# Minibinder mutations against a cyanobacterial acetyltransferase

The target is ribosomal protein S18-alanine N-acetyltransferase from Cyanophyceae.

Target sequence: MGYLSCQPPSHNDIAALVALDQRTLGGLWSAEGYGRELDSPNSCLLMLVHSPQGSQTGAANLSTASMASPQLSMTPTPLDSVDPDALFDSSSPEMPTLMGLGCYWAILDEAHITVLAIDPRYQRRGLGQWLLVNLLEDACDRALTRATLEVRPSNSRALALYESFGFDTLGRRRRYYSNGEDALILWQNSLKTAEYRDQLHQRRTLASSRLHRQGWQISNEKKIG

Starting minibinder sequence: MLEKVKGMSPSEIVQFVLEEIKKHPGDEDALFGDMNEIMEYLYNSDPENSLAYWIIRRYFRRR

Computed backbone of the complex, before any changes:
């Protein structure tokens, strides 16, 4: 169990963003590219981070009253039982983990969603919906009129996600991707309507409830700086 | 002109090009030719810039 946060990255996060990009998108953006997006007022760049809960919260239940009984507050790390063939280089099992990233560009009155990626280990848990809600709420807060994106027709999970957020197909660009696959162009035209804002609030509540039932705690957005 | 945009983010380049187009209504074909170096730069550079190229191209298709 731990905390999920959805927050802007800092420059210290760029290496992790690039590594996730390589695992999920095949190396779409470079470190320099992410650095420029962090500094650009036209970009909204968000990351999903899992921060493990501190070990102190569980150990206190064993009556560490006014007498100091600290031995129960420090559990052995699971590294003592790690399979040597699967040995992980991390010396701490409680390190924060980057689980996803998302980005849009504010161009004219449109939010062009450029990246929405969830680490394969955490897919199918509602994190994509959570990230998309945060991107679209930011776009609404900027008073943008619509959101647009490109997606592969073969990516049925992404298509289903965007359709559930009210995106419709605007068009198609033939042989857009390097493998010769077309791109579908999707759009959501209603970002300024009160009805859509209410739908986003409802989706945030549903996504939060789903994540809580899985044992995640959702922290309020942390502003760094 | 090309050197001016090499330090910009992809989104800043798109905004720059679209603002230049708006400054010169009726001259879009000539202006687009003058911007050709920027478009080649976006097309021939890293993958992160290719989306900027495509967005600009989509805007011009409406001409």
């Amino acid at each position: 169990m731990g905390y999920l946060s959805c927050q802007p990255p800092s420059h210290n996060d760029i290496a992790a963003l690039v590594a996730l990009d390589q695992r999920t998108l095949g190396g779409l953006w470079s470190a320099e590219g992410y650095g420029r997006e962090l500094d650009s007022p036209n970009s909204c760049l968000l990351m999903l981070v899992h921060s493990p809960q501190g070990s102190q919260t569980g150990a206190a239940n064993l009556s560490t009253a006014s007498m100091a009984s600290p031995q129960l507050s420090m559990t052995p790390t699971p590294l003592d039982s790690v399979d040597p063939d699967a040995l992980f280089d991390s010396s701490s099992p409680e390190m924060p983990t980057l689980m996803g990233l998302g980005c849009y560009w504010a161009i004219l009155d449109e939010a062009h969603i450029t990246v929405l990626a969830i680490d394969p280990r955490y897919q199918r848990r509602g994190l994509g919906q959570w990230l998309l809600v945060n991107l679209l709420e930011d776009a609404c807060d900027r008073a943008l009129t619509r959101a647009t994106l490109e997606v592969r027709p073969s990516n049925s999970r992404a298509l289903a996600l965007y359709e559930s957020f009210g995106f419709d197909t605007l068009g198609r660009r033939r042989r857009y991707y390097s493998n010769g696959e077309d791109a579908l162009i999707l759009w959501q035209n209603s970002l300024k309507t009160a009805e859509y804002r209410d739908q986003l609030h409802q989706r945030r509540t549903l996504a939060s409830s789903r994540l809580h039932r899985q044992g995640w705690q959702i922290s309020n957005e942390k502003k760094i700086g | 002109m090309l050197e001016k945009v090499k330090g910009m983010s992809p989104s800043e380049i798109v905004q720059f090009v679209l603002e230049e187009i708006k400054k010169h209504p009726g001259d879009e074909d000539a202006l687009f030719g003058d911007m050709n170096e920027i478009m080649e730069y976006l097309y021939n550079s890293d993958p992160e810039n290719s989306l900027a190229y495509w967005i600009i191209r989509r805007y011009f298709r409406r001409r």

All structures and binding effects described here are computational predictions, with no experimental measurements behind them.

## Positions along the first and third helices

Round 1 mutates the binder from S to Y at position 11, in helix 1, and from R to Y at position 58, in helix 3. The pair is predicted to be deleterious relative to the starting design. Neither sequence can be placed reliably on the target, so contacts offer no explanation.

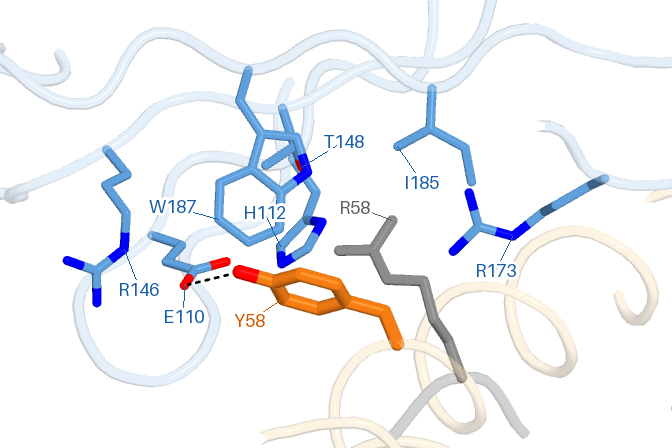
R to Y at position 58 near target E110, T148 and I185, with the old side chain gray, the new one orange and target residues blue. These views use one predicted model apiece and draw its polar contacts as dashes; some don't hold up in repeat predictions, and the text doesn't count them.

Round 2 combines S to D at position 11 with E to L at position 12, and is also predicted to be deleterious. The binding mode stays uncertain, and the starting design remains the running best.

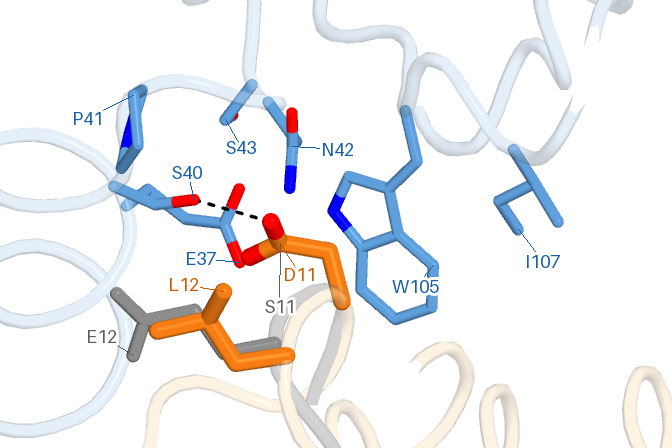
S to D at position 11 and E to L at position 12, near target S40, P41, N42 and S43.

In round 3, L to A at position 18 is predicted to be strongly beneficial. The binder now adopts a well-defined pose, with A18 of helix 1 resting against target L108. The larger leucine may have kept the helix from approaching this hydrophobic surface. This design becomes the running best.

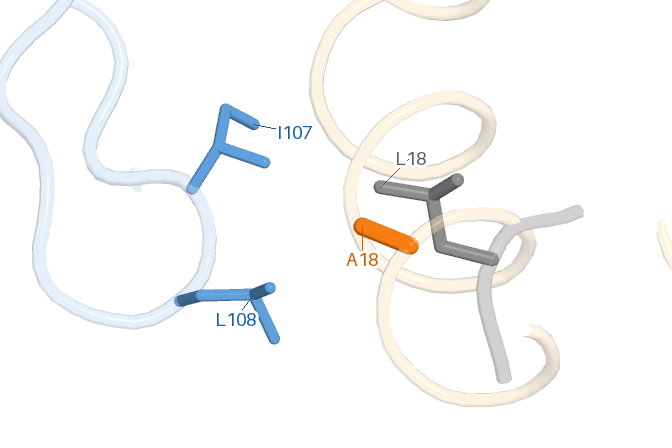
L to A at position 18, beside target I107 and L108.

Round 4 pairs A to V at position 18 with L to R at position 51, and the combination is predicted to be deleterious. V18 reaches target I107 as well as L108, while binder E19 leaves L108. In helix 3, R51 keeps the leucine's contact with target W105, trades packing against T114 for a hydrogen bond to its backbone, and forms a salt bridge with E150. Crowding at 18 or partial burial of a charge at 51 could be responsible. Neither mutation is kept.

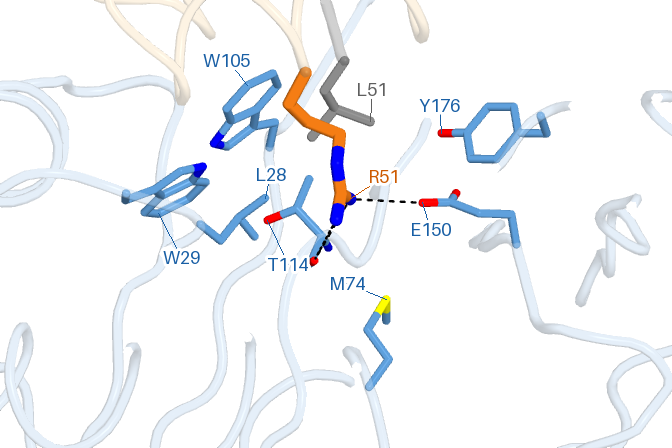
L to R at position 51, among target W105, T114 and E150.

## Around target R36, W105 and L108

For round 5, S to D at position 50 is predicted to be deleterious and is dropped. The serine in helix 3 has no consistent partner, and the aspartate only grazes target Y176. Binder D46 loses its salt bridge to target R36, and binder E48 leaves target W105, suggesting that the added charge disturbs its neighbors.

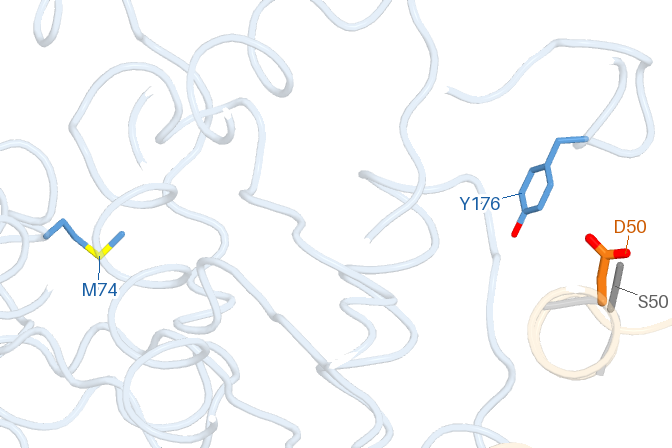
S to D at position 50, near target M74 and Y176.

Round 6, P to E at position 10, is predicted to be strongly deleterious. The proline at the start of helix 1 lies against target R36 and W105, whereas the glutamate retains only W105. Binder L51 gains target L28, but binder E48 loses both R36 and W105. The compact, rigid ring probably fits this spot better than a flexible acid, and P10 stays.

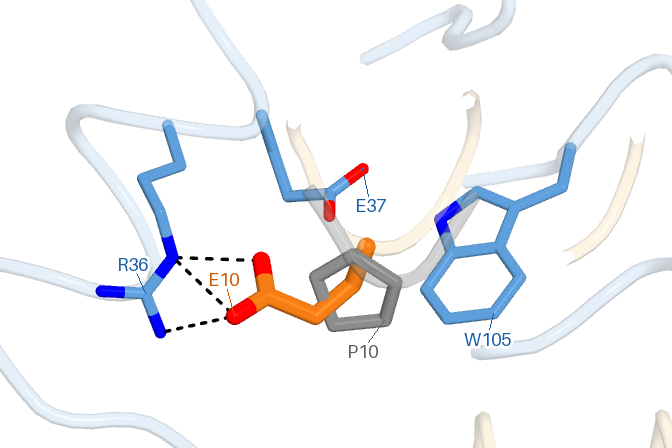
P to E at position 10, near target R36, E37 and W105.

Round 7 introduces P to A at position 10 and E to R at position 48, which together are predicted to be deleterious. A10 keeps target W105 but exchanges R36 for a backbone hydrogen bond to E37. E48, in helix 3, lies against target W29 and W105 and pairs with R36, although it is near the acidic E37. R48 instead turns toward target G26 through W29, hydrogen bonding to the backbone. Binder D46 also loses target R36. The lost salt bridges may matter, but the two mutations cannot be separated, and both are discarded.

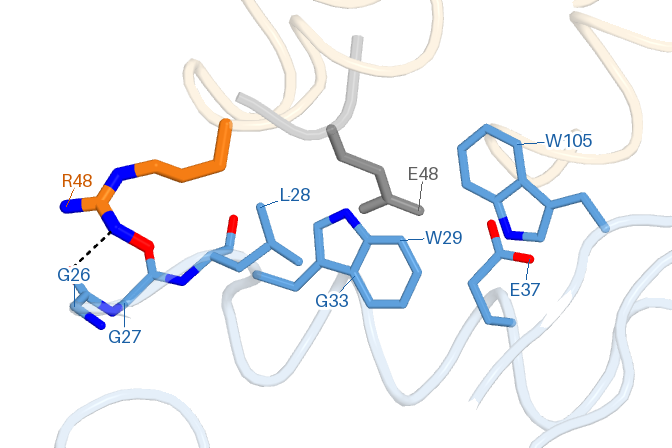
E to R at position 48, near target G26, G27, L28, W29 and W105.

In round 8, Y to V at position 59 is predicted to be strongly deleterious. The tyrosine, late in helix 3, nestles among target I107, L108, E110 and H112 and hydrogen bonds to the last two. Valine maintains none of these contacts, presumably lacking both the ring's reach and its hydroxyl. Y59 is retained.

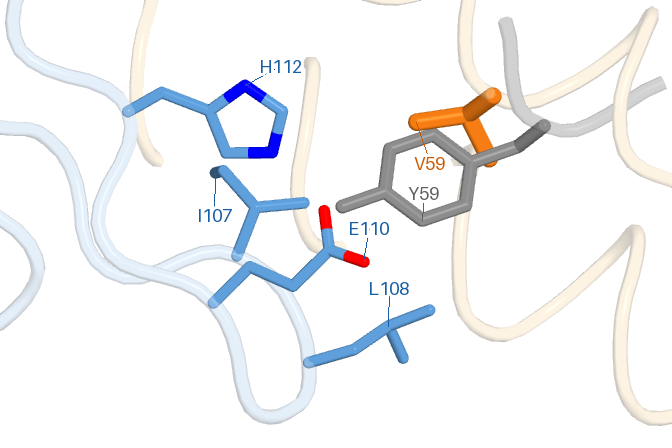
Y to V at position 59, near target I107, L108, E110 and H112.

Round 9 tests Q to H at position 15, which is likewise predicted to be strongly deleterious. The glutamine in helix 1 lies along target I107 and hydrogen bonds to the backbone of L108. With histidine, the complex no longer has a reliable pose. The stiffer ring may be unable to reproduce that bond, and Q15 stays.

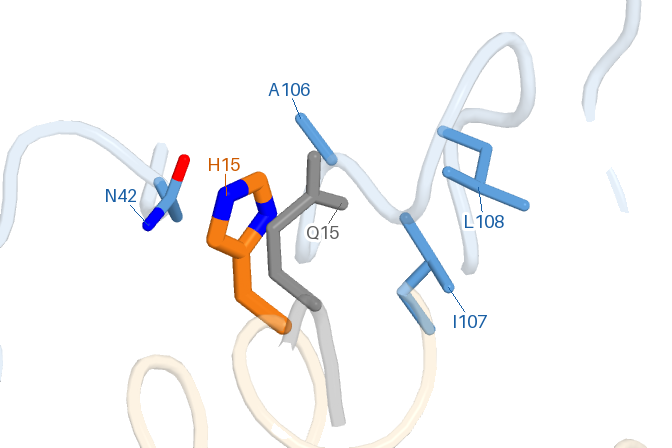
Q to H at position 15, beside target A106, I107 and L108.

A to Y at position 52, in round 10, is predicted to be strongly deleterious and is rejected. The alanine in helix 3 sits directly against target W105, and with tyrosine the binder's placement becomes uncertain. There is probably no room here for an aromatic ring.

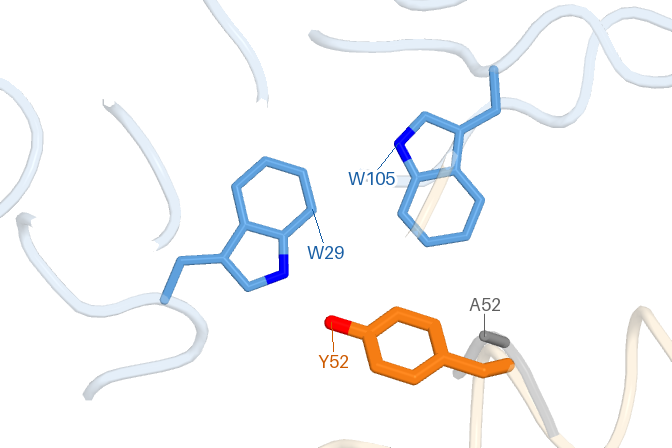
A to Y at position 52, near target W29 and W105.

Round 11 reverses a charge in helix 1, E to K at position 19, and is predicted to be neutral. The glutamate rests on target L108. The lysine only brushes it, while binder K22 makes contact there and binder R58 loses its packing against target T148. With a nonpolar partner, the sign of the charge seems to matter little. The running best is unchanged.

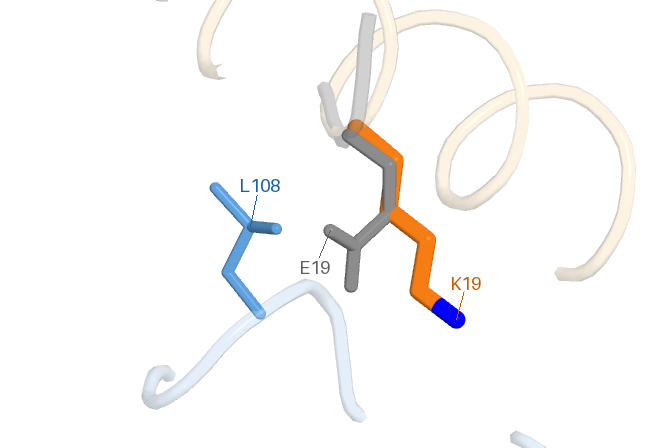
E to K at position 19, beside target L108.

In round 12, E to K at position 48 is predicted to be deleterious. The lysine shifts to target G27 and L28, giving up W29, W105 and the R36 salt bridge. Binder D46, L51 and Y59 also lose contacts with target R36, W105 and E110, respectively, despite new hydrogen bonds from binder S11 to target E37. Together with round 7, this suggests that a positive charge suits this site near R36 poorly. E48 is kept.

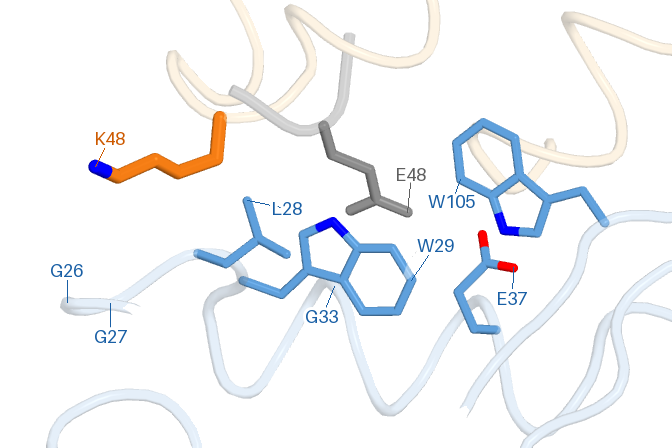
E to K at position 48, near target G27, L28, W29 and W105.

## Near target Y176 and the S40 loop

Round 13, W to R at position 54, is predicted to be beneficial. The tryptophan in helix 3 leans on target R173 and Y176. Arginine stays against Y176, adds a hydrogen bond to it and forms a salt bridge with target E150. Binder Y59 also gains a hydrogen bond to the backbone of target I107. A long, polar side chain appears to suit this region, and the design becomes the running best.

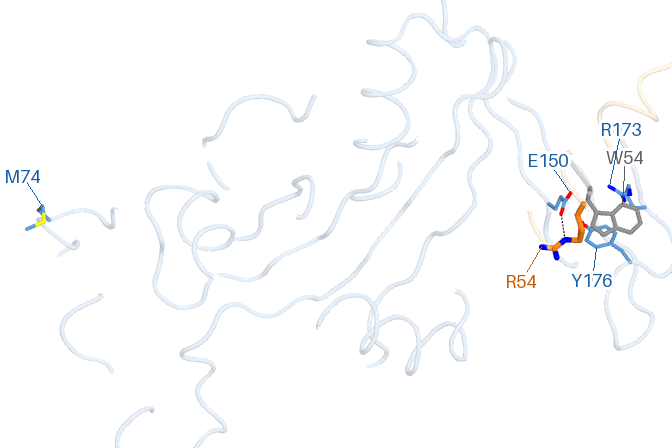
W to R at position 54, among target E150, R173 and Y176.

Round 14 makes E to Q at position 12 and R to L at position 57, and the pair is predicted to be beneficial. Position 12, in helix 1, only skims target S40, P41 and N42 before and after, and position 57, in helix 3, has no lasting target contact. Binder S9 and S11 gain hydrogen bonds to target S40 and S43, while binder R54 loses its salt bridge to target E150. The benefit may be indirect and cannot be assigned to either mutation. Both enter the running best.

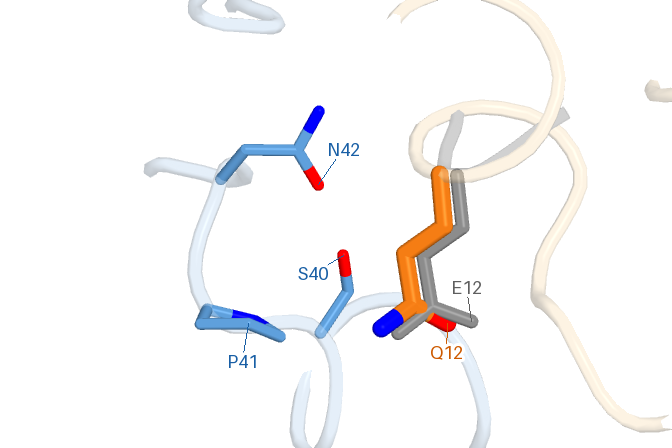
E to Q at position 12, near target S40, P41 and N42.

V to A at position 14, in round 15, is predicted to be neutral and is not adopted. The valine in helix 1 touches target W105 and I107, and alanine keeps only I107. Binder S11 loses its bond to target S43. Other residues around W105 may cover for the smaller side chain.

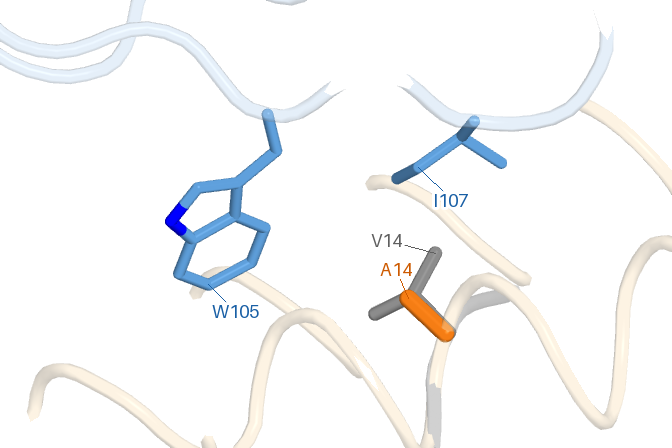
V to A at position 14, beside target W105 and I107.

Round 16 changes L to S at position 51 and is predicted to be deleterious. Serine still touches target W105 but no longer reaches T114. Binder P47 and E48 lose target L28 and W105, respectively, and binder D46 approaches the like-charged target E32. Consistent with round 4, the site appears to favor a sizable hydrophobic residue, and L51 stays.

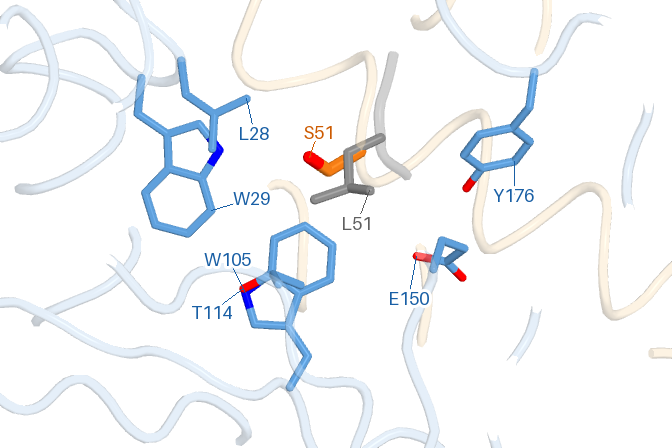
L to S at position 51, among target L28, W105 and T114.

## The binder's loops

In round 17, S to A at position 9, just before helix 1, is predicted to be neutral. Alanine gives up the hydrogen bond to target S40, keeps R36 and adds E37. Binder S11 switches its hydrogen bonds from target N42 to E37, which may compensate. The mutation is not carried forward.

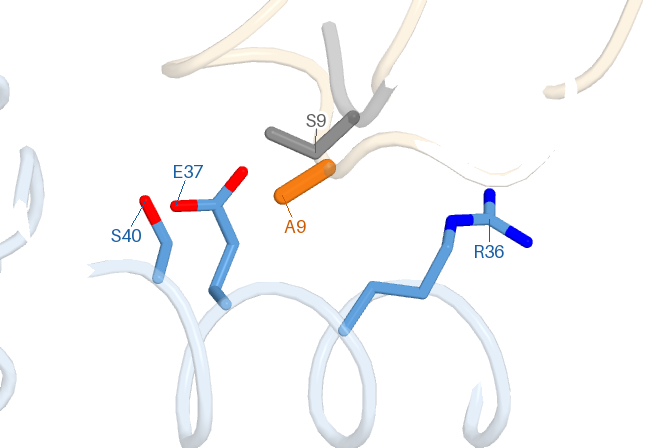
S to A at position 9, near target R36, E37 and S40.

Round 18, S to G at position 45 in the loop before helix 3, is also predicted to be neutral. Neither residue engages the target consistently, which probably explains the tolerance. Binder S9 and S11 gain bonds to target E37, while the S11 bond to target S43 and the binder P47 contact with target L28 disappear. The running best stands.

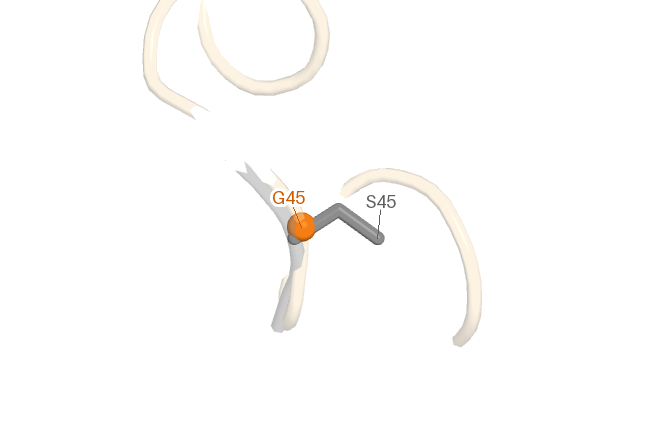
S to G at position 45, with no target residue close enough to be drawn.

## The modelled interface

The best design overall comes from round 14 and is predicted to be a large improvement on the start. It carries L to A at position 18, W to R at position 54, E to Q at position 12 and R to L at position 57.

Final sequence: MLEKVKGMSPSQIVQFVAEEIKKHPGDEDALFGDMNEIMEYLYNSDPENSLAYRIILRYFRRR

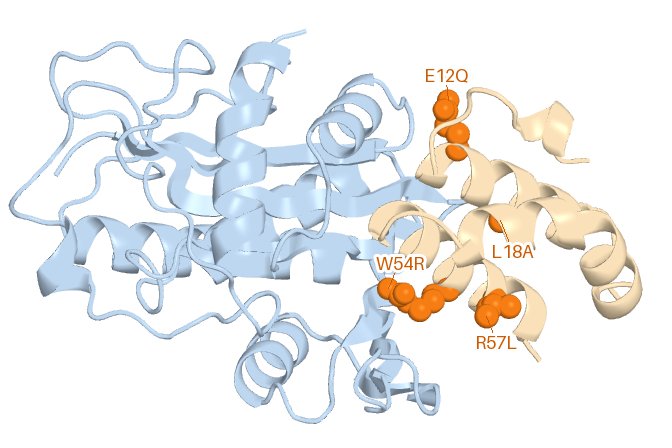
The final complex, with the target pale blue, the binder pale orange and side chains that differ from the start shown as orange spheres.

The predictions favor a close fit of helices 1 and 3 around target W105, I107 and L108. On the binder, that means alanine at 18 and 52, proline at 10 and hydrophobic leucine at 51. Glutamine at 15 bonds to the target's L108 backbone, and tyrosine at 59 combines packing with hydrogen bonds to target E110 and H112.

Around this core, the predictions favor acidic binder residues at 46 and 48 facing target R36, and arginine at 54 beside target Y176. Binder R58 and R62 form salt bridges with target E150 and E110, though neither was tested alone. Positions 9, 14, 19 and 45 tolerate the substitutions tried.

The predictions argue against bulk at 18 or 52, acids at 10 or 50, positive charge at 48, histidine at 15, serine at 51 and a short side chain at 59.